# Nanobody mutants against holo-[acyl-carrier-protein] synthase

The target was bacterial holo-[acyl-carrier-protein] synthase: MTDKHQPLKPGNVVAHGLDVVDMADFTRLMNEQADDFLDRYFTRGELTTADEGGNRIERLASRFAIKEAVLKALGTGWGDGIAFTDVEVVSQRTGAPTVVLHRRLVAIADEQGIVRWLVSASHTTMVAMASVIALAS

The starting nanobody, numbered sequentially rather than by an antibody scheme, was: QVQLVESGGGLVQAGGSLRLSCAASGIIDKILAMGWYRQAPGKERELVAGIYSYLSRTYYADSVKGRFTISRDNAKNTVYLQMNSLKPEDTAVYYCAADRDFAFTADYWGQGTQVTVSS

In silico complex, binder last:
Amino acid sequence: MTDKHQPLKPGNVVAHGLDVVDMADFTRLMNEQADDFLDRYFTRGELTTADEGGNRIERLASRFAIKEAVLKALGTGWGDGIAFTDVEVVSQRTGAPTVVLHRRLVAIADEQGIVRWLVSASHTTMVAMASVIALAS
Amino acid sequence: QVQLVESGGGLVQAGGSLRLSCAASGIIDKILAMGWYRQAPGKERELVAGIYSYLSRTYYADSVKGRFTISRDNAKNTVYLQMNSLKPEDTAVYYCAADRDFAFTADYWGQGTQVTVSS
């Protein structure tokens, strides 16, 4: 759906996911596990976008939270042919995030009738948080 | 390398509880996740619960949600599985596993500990 003016309707919400990331834990992970972790869990585009300004750790933590929230909404886990990079967080022209699914997740979302995602994320110095809503047509 | 030693298995009546422990030693600085698998006779091994080393995150198989709790003690490099409201279908050998990523790929295995739940 490319219709930017289509309102939400009763019954087109398929699922919701929420995730919270502790910033102290995430910062420690980033400091101790370095670049091997980054390449496994983020696409090149996500890493490039995170490098384009301040708040790199917070931006990555927010993207990690979005990926987890999407998996919760789909009712799947990681592994078994599903990778963190199969949920790609991209920025819209407004700067707001959205997601693109890849590989097996495309089929899983199609089976549930999901055609669009609403994504919101925010952070403090202590937590990064993401909420996602999966929508049918 | 990494060595994993499980303990805490045994015989328990249905409705009872057990707590499994898995102590990790060796070169453990790159372990990102640990988990418990189980294998009942004639069945394939299945992931039961997992926990990330750096994040307060857990995974549970649907069959154990609400009954089992995984936790870790980083100072002791030990992961625990608290199993409550046990059922005969929980009877299995329980294996500890450790992973060098968050995908629960089970790069290292313990020897296993038997859990038997009688009706």

Every structure and binding outcome here came from computation, and none was measured.

## 1. Tyr52Met and Leu55Asn

In the binder's CDR2, Tyr52 grazed the target's Glu68 and Trp78, while Leu55 packed against its Asp25 and Phe64. The sequence containing Tyr52Met and Leu55Asn was predicted to bind more loosely than the start, which remained the working design. No reliable pose emerged. A polar amide may be a poor neighbour for the target's Phe64, although the methionine could also have been responsible.

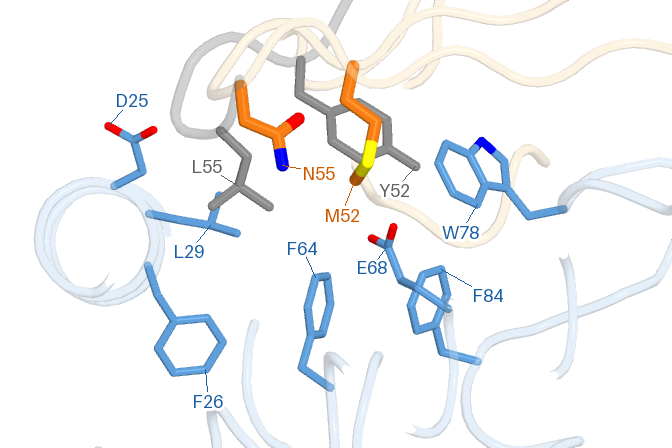
Tyr52Met and Leu55Asn near the target's Asp25, Phe64, Glu68 and Trp78, with old side chains gray, new ones orange and target residues blue. In every panel, a dashed line is a polar contact in that particular model; some don't hold up in repeat predictions, and the text doesn't count them.

## 2. Asp101Glu

Asp101, in CDR3, lay against the target's Arg40. What Asp101Glu produced was weaker predicted binding, and it was dropped. The mutant could not be placed with confidence. Since the charge was preserved, the extra methylene may have been the difficulty.

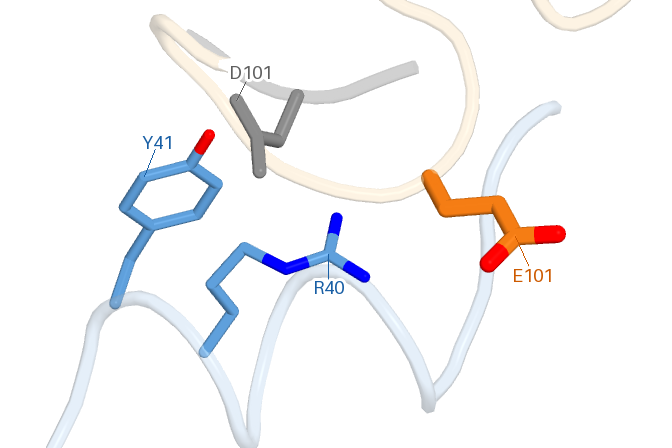
Asp101Glu laid onto the earlier pose, beside the target's Arg40 and Tyr41.

## 3. Tyr54Phe and Asp101Thr

Tyr54, in CDR2, packed along the target's helical Arg28, Leu29, Glu32 and Gln33, hydrogen bonding to the last two and, through its backbone, to Arg28. Asp101 rested on the target's Arg40. Applied together, Tyr54Phe and Asp101Thr were predicted to be detrimental to binding, and neither was kept. The binding mode was uncertain. Losing either the tyrosine hydroxyl or the acid beside the arginine could account for the decline.

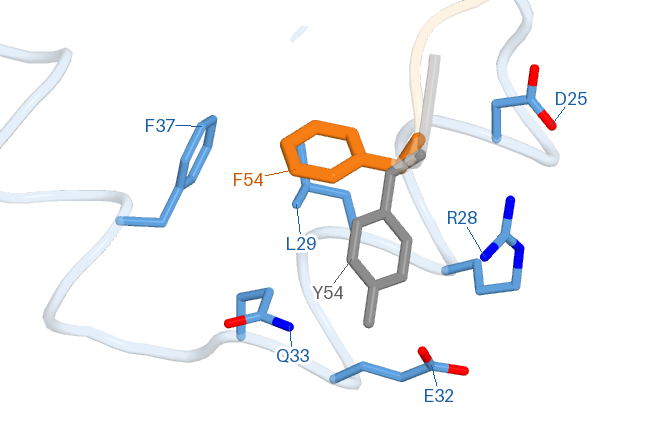
Tyr54Phe laid onto the earlier pose, among the target's Arg28, Leu29, Glu32 and Gln33.

## 4. Asp29Ser and Leu32Asn

Both CDR1 residues met the target's Gln33, Asp29 through a backbone hydrogen bond and Leu32 through packing. Given Asp29Ser and Leu32Asn, the mutant was expected to fall short of the working design, which stood. It had no dependable pose. Serine can offer the same backbone bond, so I would suspect the lost leucine packing, though the pair was never separated.

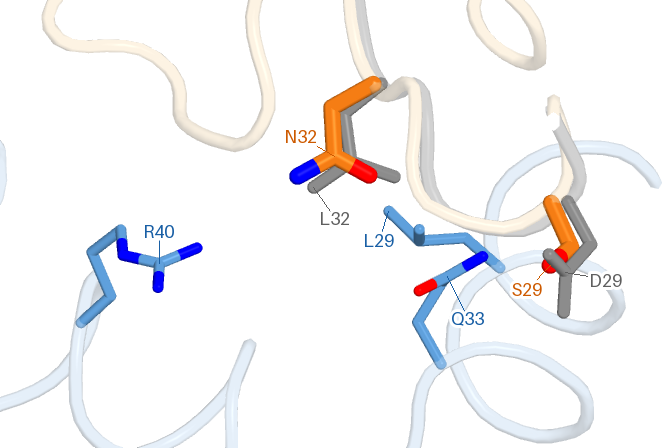
Leu32Asn and Asp29Ser laid onto the earlier pose, near the target's Leu29, Gln33 and Arg40.

## 5. Tyr54Phe and Arg57Gln

Arg57, in CDR2, formed salt bridges with the target's Asp19 and Glu68 and hydrogen bonded to the backbone of its Val20, on a strand. Tyr54 bonded to the target's Glu32 and Gln33. Predicted binding after Tyr54Phe and Arg57Gln deteriorated, and the pair was discarded. No convincing complex was modelled. Glutamine cannot form salt bridges, nor can a phenylalanine ring replace a hydroxyl's hydrogen bonds, so both may have cost something.

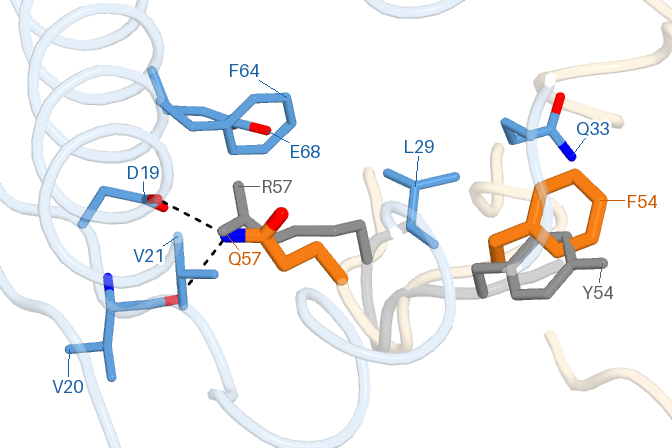
Tyr54Phe and Arg57Gln with the target's Asp19, Val20, Gln33 and Glu68.

## 6. Ser56Gly and Arg57His

Ser56 hydrogen bonded to the target's Asp25, next in CDR2 to the salt-bridging Arg57. The sequence containing Ser56Gly and Arg57His was computed to bind less tightly, leaving the working design unchanged. Its placement was unresolved. Glycine has no hydroxyl, and histidine is shorter than arginine and mostly neutral, so the loop plausibly lost its hold on the target's acids.

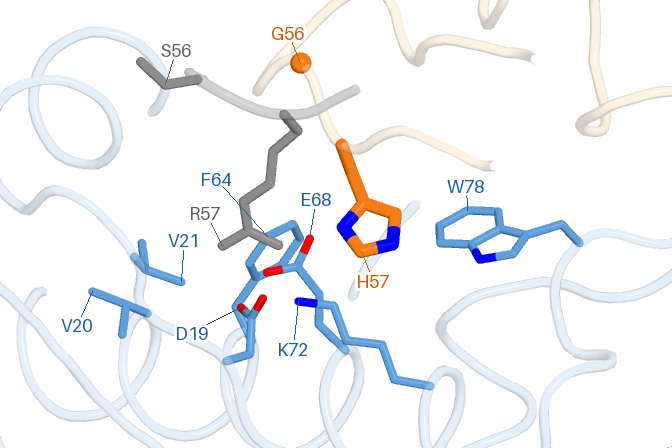
Arg57His and Ser56Gly near the target's Asp19, Val20 and Glu68.

## 7. Leu32Tyr and Ser53Gly

Leu32 leaned on the target's Gln33, and Ser53, in CDR2, only brushed its Arg28. Leu32Tyr with Ser53Gly produced weaker modelled binding and was set aside. Without a trustworthy pose, the contacts offered no explanation. Crowding by the larger ring and loosening of the loop by glycine were both possible.

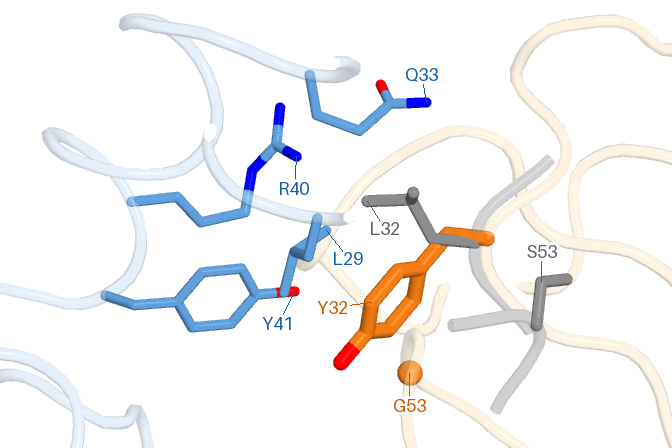
Leu32Tyr and Ser53Gly laid onto the earlier pose, near the target's Leu29, Gln33, Arg40 and Tyr41.

## 8. Ser56Pro

This replacement concerned only the serine bonded to the target's Asp25. Applied to this binder, Ser56Pro was predicted to harm binding, so serine stayed. The docking was inconclusive. Proline, like glycine, lacks the hydroxyl, and it also has no backbone NH and might have distorted CDR2.

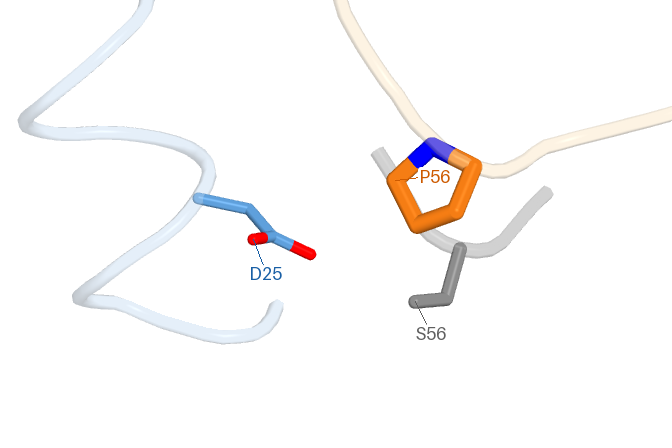
Ser56Pro beside the target's Asp25.

## 9. Tyr54Asp

Tyr54 supplied both packing and hydrogen bonds along the target helix from Arg28 to Gln33. Given Tyr54Asp, the mutant was expected to bind less well than the working design and was not retained. No firm pose was found. Aspartate removed the ring and would put a negative charge near the target's Glu32. Taken with the phenylalanine mutants, this suggested that both ring and hydroxyl were useful.

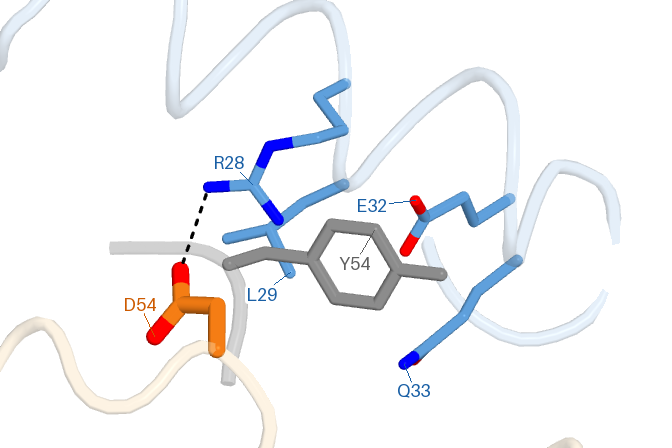
Tyr54Asp among the target's Arg28, Leu29, Glu32 and Gln33.

## 10. Leu55Phe

Leu55 sat between the target's helical Asp25 and Phe64. Predicted binding after Leu55Phe improved, and this mutant became the working design. Phe55 kept those contacts and also reached the target's Phe26 and Leu29. The larger ring probably filled a hydrophobic patch that leucine had only partly covered.

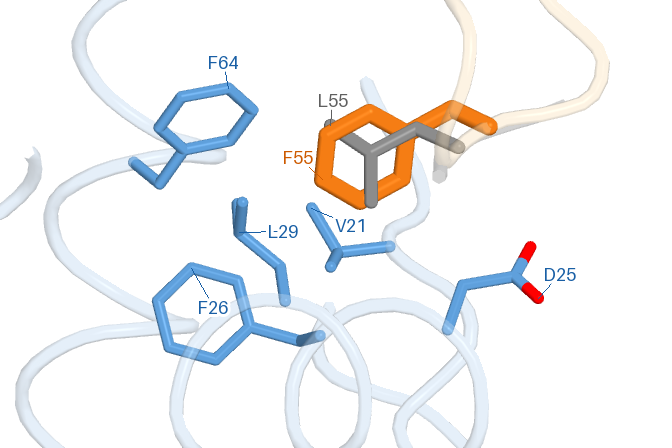
Leu55Phe among the target's Asp25, Phe26, Leu29 and Phe64.

## 11. Ser53Asn and Phe55Leu

Ser53 made only glancing contact with the target's Arg28, whereas Phe55 occupied the patch around its Phe26 and Phe64. The sequence containing Ser53Asn and Phe55Leu was predicted to bind more loosely, and the working design was kept. Restoring leucine presumably gave back the previous gain. The mutant also lacked a credible pose, which the start had achieved with leucine, so Asn53 may have added a penalty.

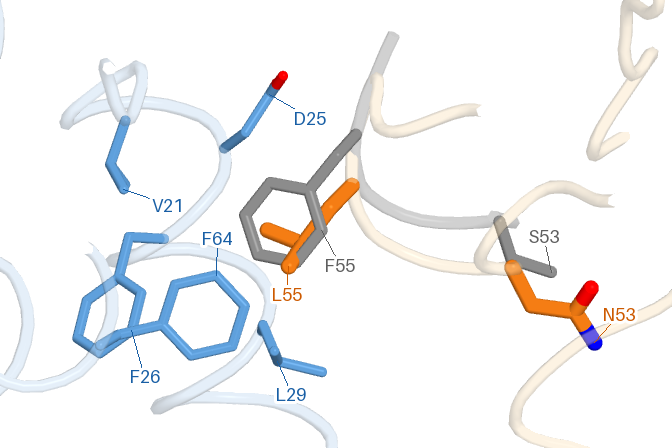
Phe55Leu and Ser53Asn near the target's Asp25, Phe26, Leu29 and Phe64.

## 12. Phe55Gly and Phe102Asp

Phe102, in CDR3, packed against the target's Leu29, Phe37, Tyr41, Phe64 and Phe84, with a backbone hydrogen bond to Tyr41. Phe55 shared the target's Leu29 and Phe64 with it. What Phe55Gly and Phe102Asp produced was much weaker predicted binding, and both were rejected. No orientation was well supported. Removing both rings and presenting a carboxylate to an aromatic surface probably dismantled the interface's hydrophobic core.

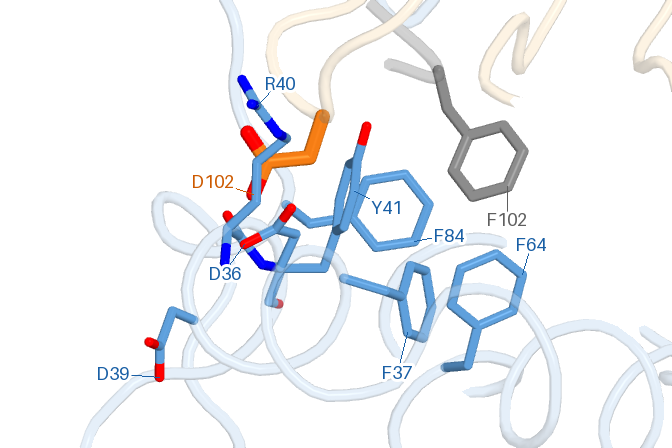
Phe102Asp laid onto the earlier pose, near the target's Phe37, Tyr41, Phe64 and Phe84.

## 13. Ala33Ile and Arg57Lys

Ala33, at the end of CDR1, had no persistent target contact, while Arg57 engaged the target's Asp19, Val20 and Glu68. Applied together, Ala33Ile and Arg57Lys were predicted to benefit binding, and both entered the working design.

Ile33 now packed on Trp78 in a target loop, as did the binder's Tyr59. Lys57 kept the Asp19 salt bridge and Val20 backbone bond, but lost the bridge to Glu68 and lay near the target's like-charged Lys72. The binder's Lys30 gained contact with the target's Asp36, while Phe102 left the target's Phe37 and Phe64. Covering the tryptophan may have outweighed the losses, with lysine preserving the charge that glutamine and histidine had not, but neither replacement was tested alone.

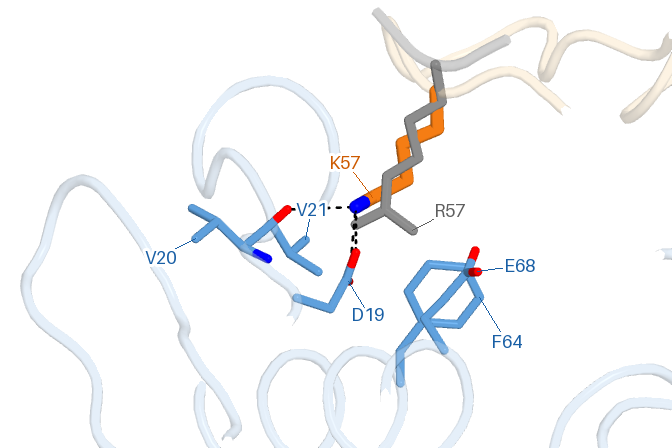
Arg57Lys beside the target's Asp19, Val20, Phe64 and Glu68.

## 14. Arg100Val and Ala106Pro

In CDR3, Arg100 lay against the target's Arg40, bringing like charges together, and Ala106 made no lasting contact. Given Arg100Val and Ala106Pro, the mutant was expected to surpass the working design by a wide margin, and it took its place.

Val100 had no stable target contact, and Pro106 packed on the target's Trp78. The binder's framework Tyr37 gained a hydrogen bond to the backbone of the target's Gly79, and Leu32 and Lys57 reached the target's Tyr41 and Phe64, respectively. Lys30 left the target's Asp36, and Asp101 lost a salt bridge with its Arg40. Relief of repulsion, further burial of the tryptophan and a stiffer CDR3 could each have contributed.

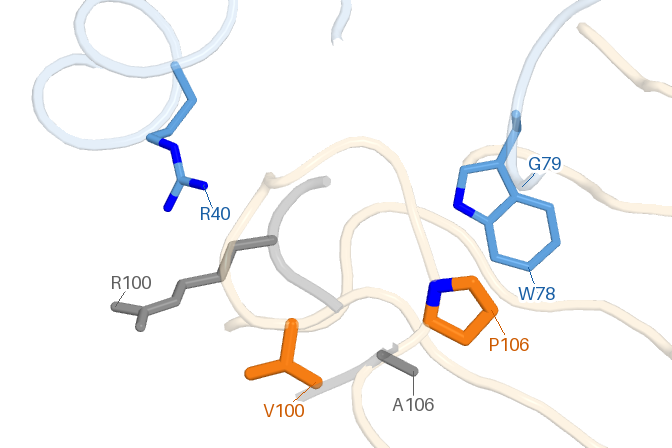
Arg100Val and Ala106Pro with the target's Arg40, Trp78 and Gly79.

## 15. Phe55Leu and Phe102Met

Phe55 still filled its hydrophobic patch, and Phe102 now lay against the target's Gln33, Asp36, Phe37, Arg40 and Tyr41. Modelled binding after Phe55Leu and Phe102Met deteriorated sharply, so both phenylalanines stayed.

The pose shifted. Leu55 touched the same residues as Phe55 had, but Met102 moved to the target's Gly81 and Ala83. Despite new contacts with the target's Arg40 and Phe84, the binder's Asp29 lost its bond to Gln33, and Tyr37 lost Trp78 and Gly79. A flexible methionine may have failed to anchor CDR3, though leucine had already proved less favorable at position 55.

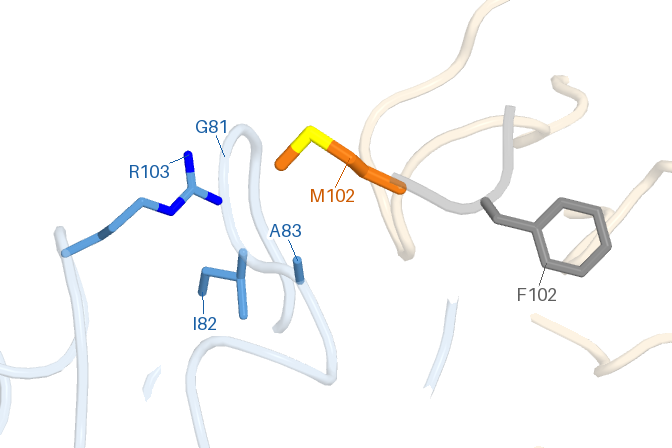
Phe102Met, with the old binder laid onto the new pose, near the target's Gly81, Ile82 and Ala83.

## What the predictions favor

The best design was mutant 14, carrying Ala33Ile, Leu55Phe, Arg57Lys, Arg100Val and Ala106Pro. It had a confidently modelled interface and was predicted to bind far better than the start.

Its sequence was: QVQLVESGGGLVQAGGSLRLSCAASGIIDKILIMGWYRQAPGKERELVAGIYSYFSKTYYADSVKGRFTISRDNAKNTVYLQMNSLKPEDTAVYYCAADVDFAFTPDYWGQGTQVTVSS

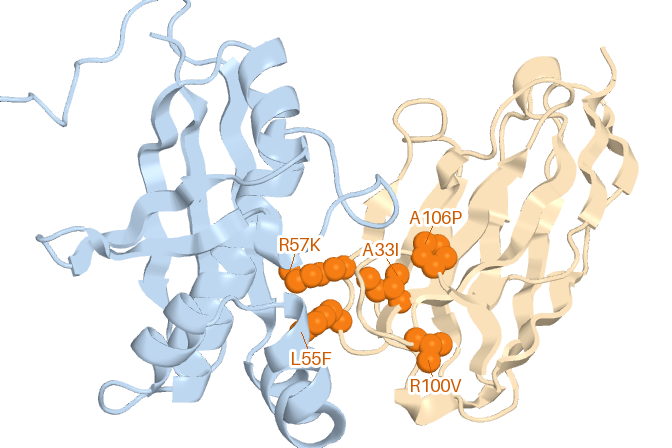
The whole final complex, with the target pale blue, the binder pale orange and side chains differing from the start as orange spheres.

The predictions favor aromatic rings against this target's helices: Phe55 on its Phe26, Leu29 and Phe64, Phe102 on its Phe37 and Tyr41, and Tyr54 with its hydroxyl available to Glu32 and Gln33. They also favor enclosing the target's Trp78, here with the binder's Ile33, Tyr37, Leu47, Tyr59, Asp99, Phe104 and Pro106. Phe104, never varied, also packed on the target's Tyr41, Leu71, Ile82 and Phe84.

Among polar contacts, they favor a long, positive side chain at binder position 57 for the target's Asp19, with serine kept at 56 and aspartate at 101. The things to avoid appear to be small or polar side chains at 55 and 102, an acid at 54, and probably a positive charge at 100 facing the target's Arg40. Only the preferences for Tyr54, Phe55, Ser56 and Asp101 were supported by single replacements, and the rest remain inferences from paired changes and modelled contacts.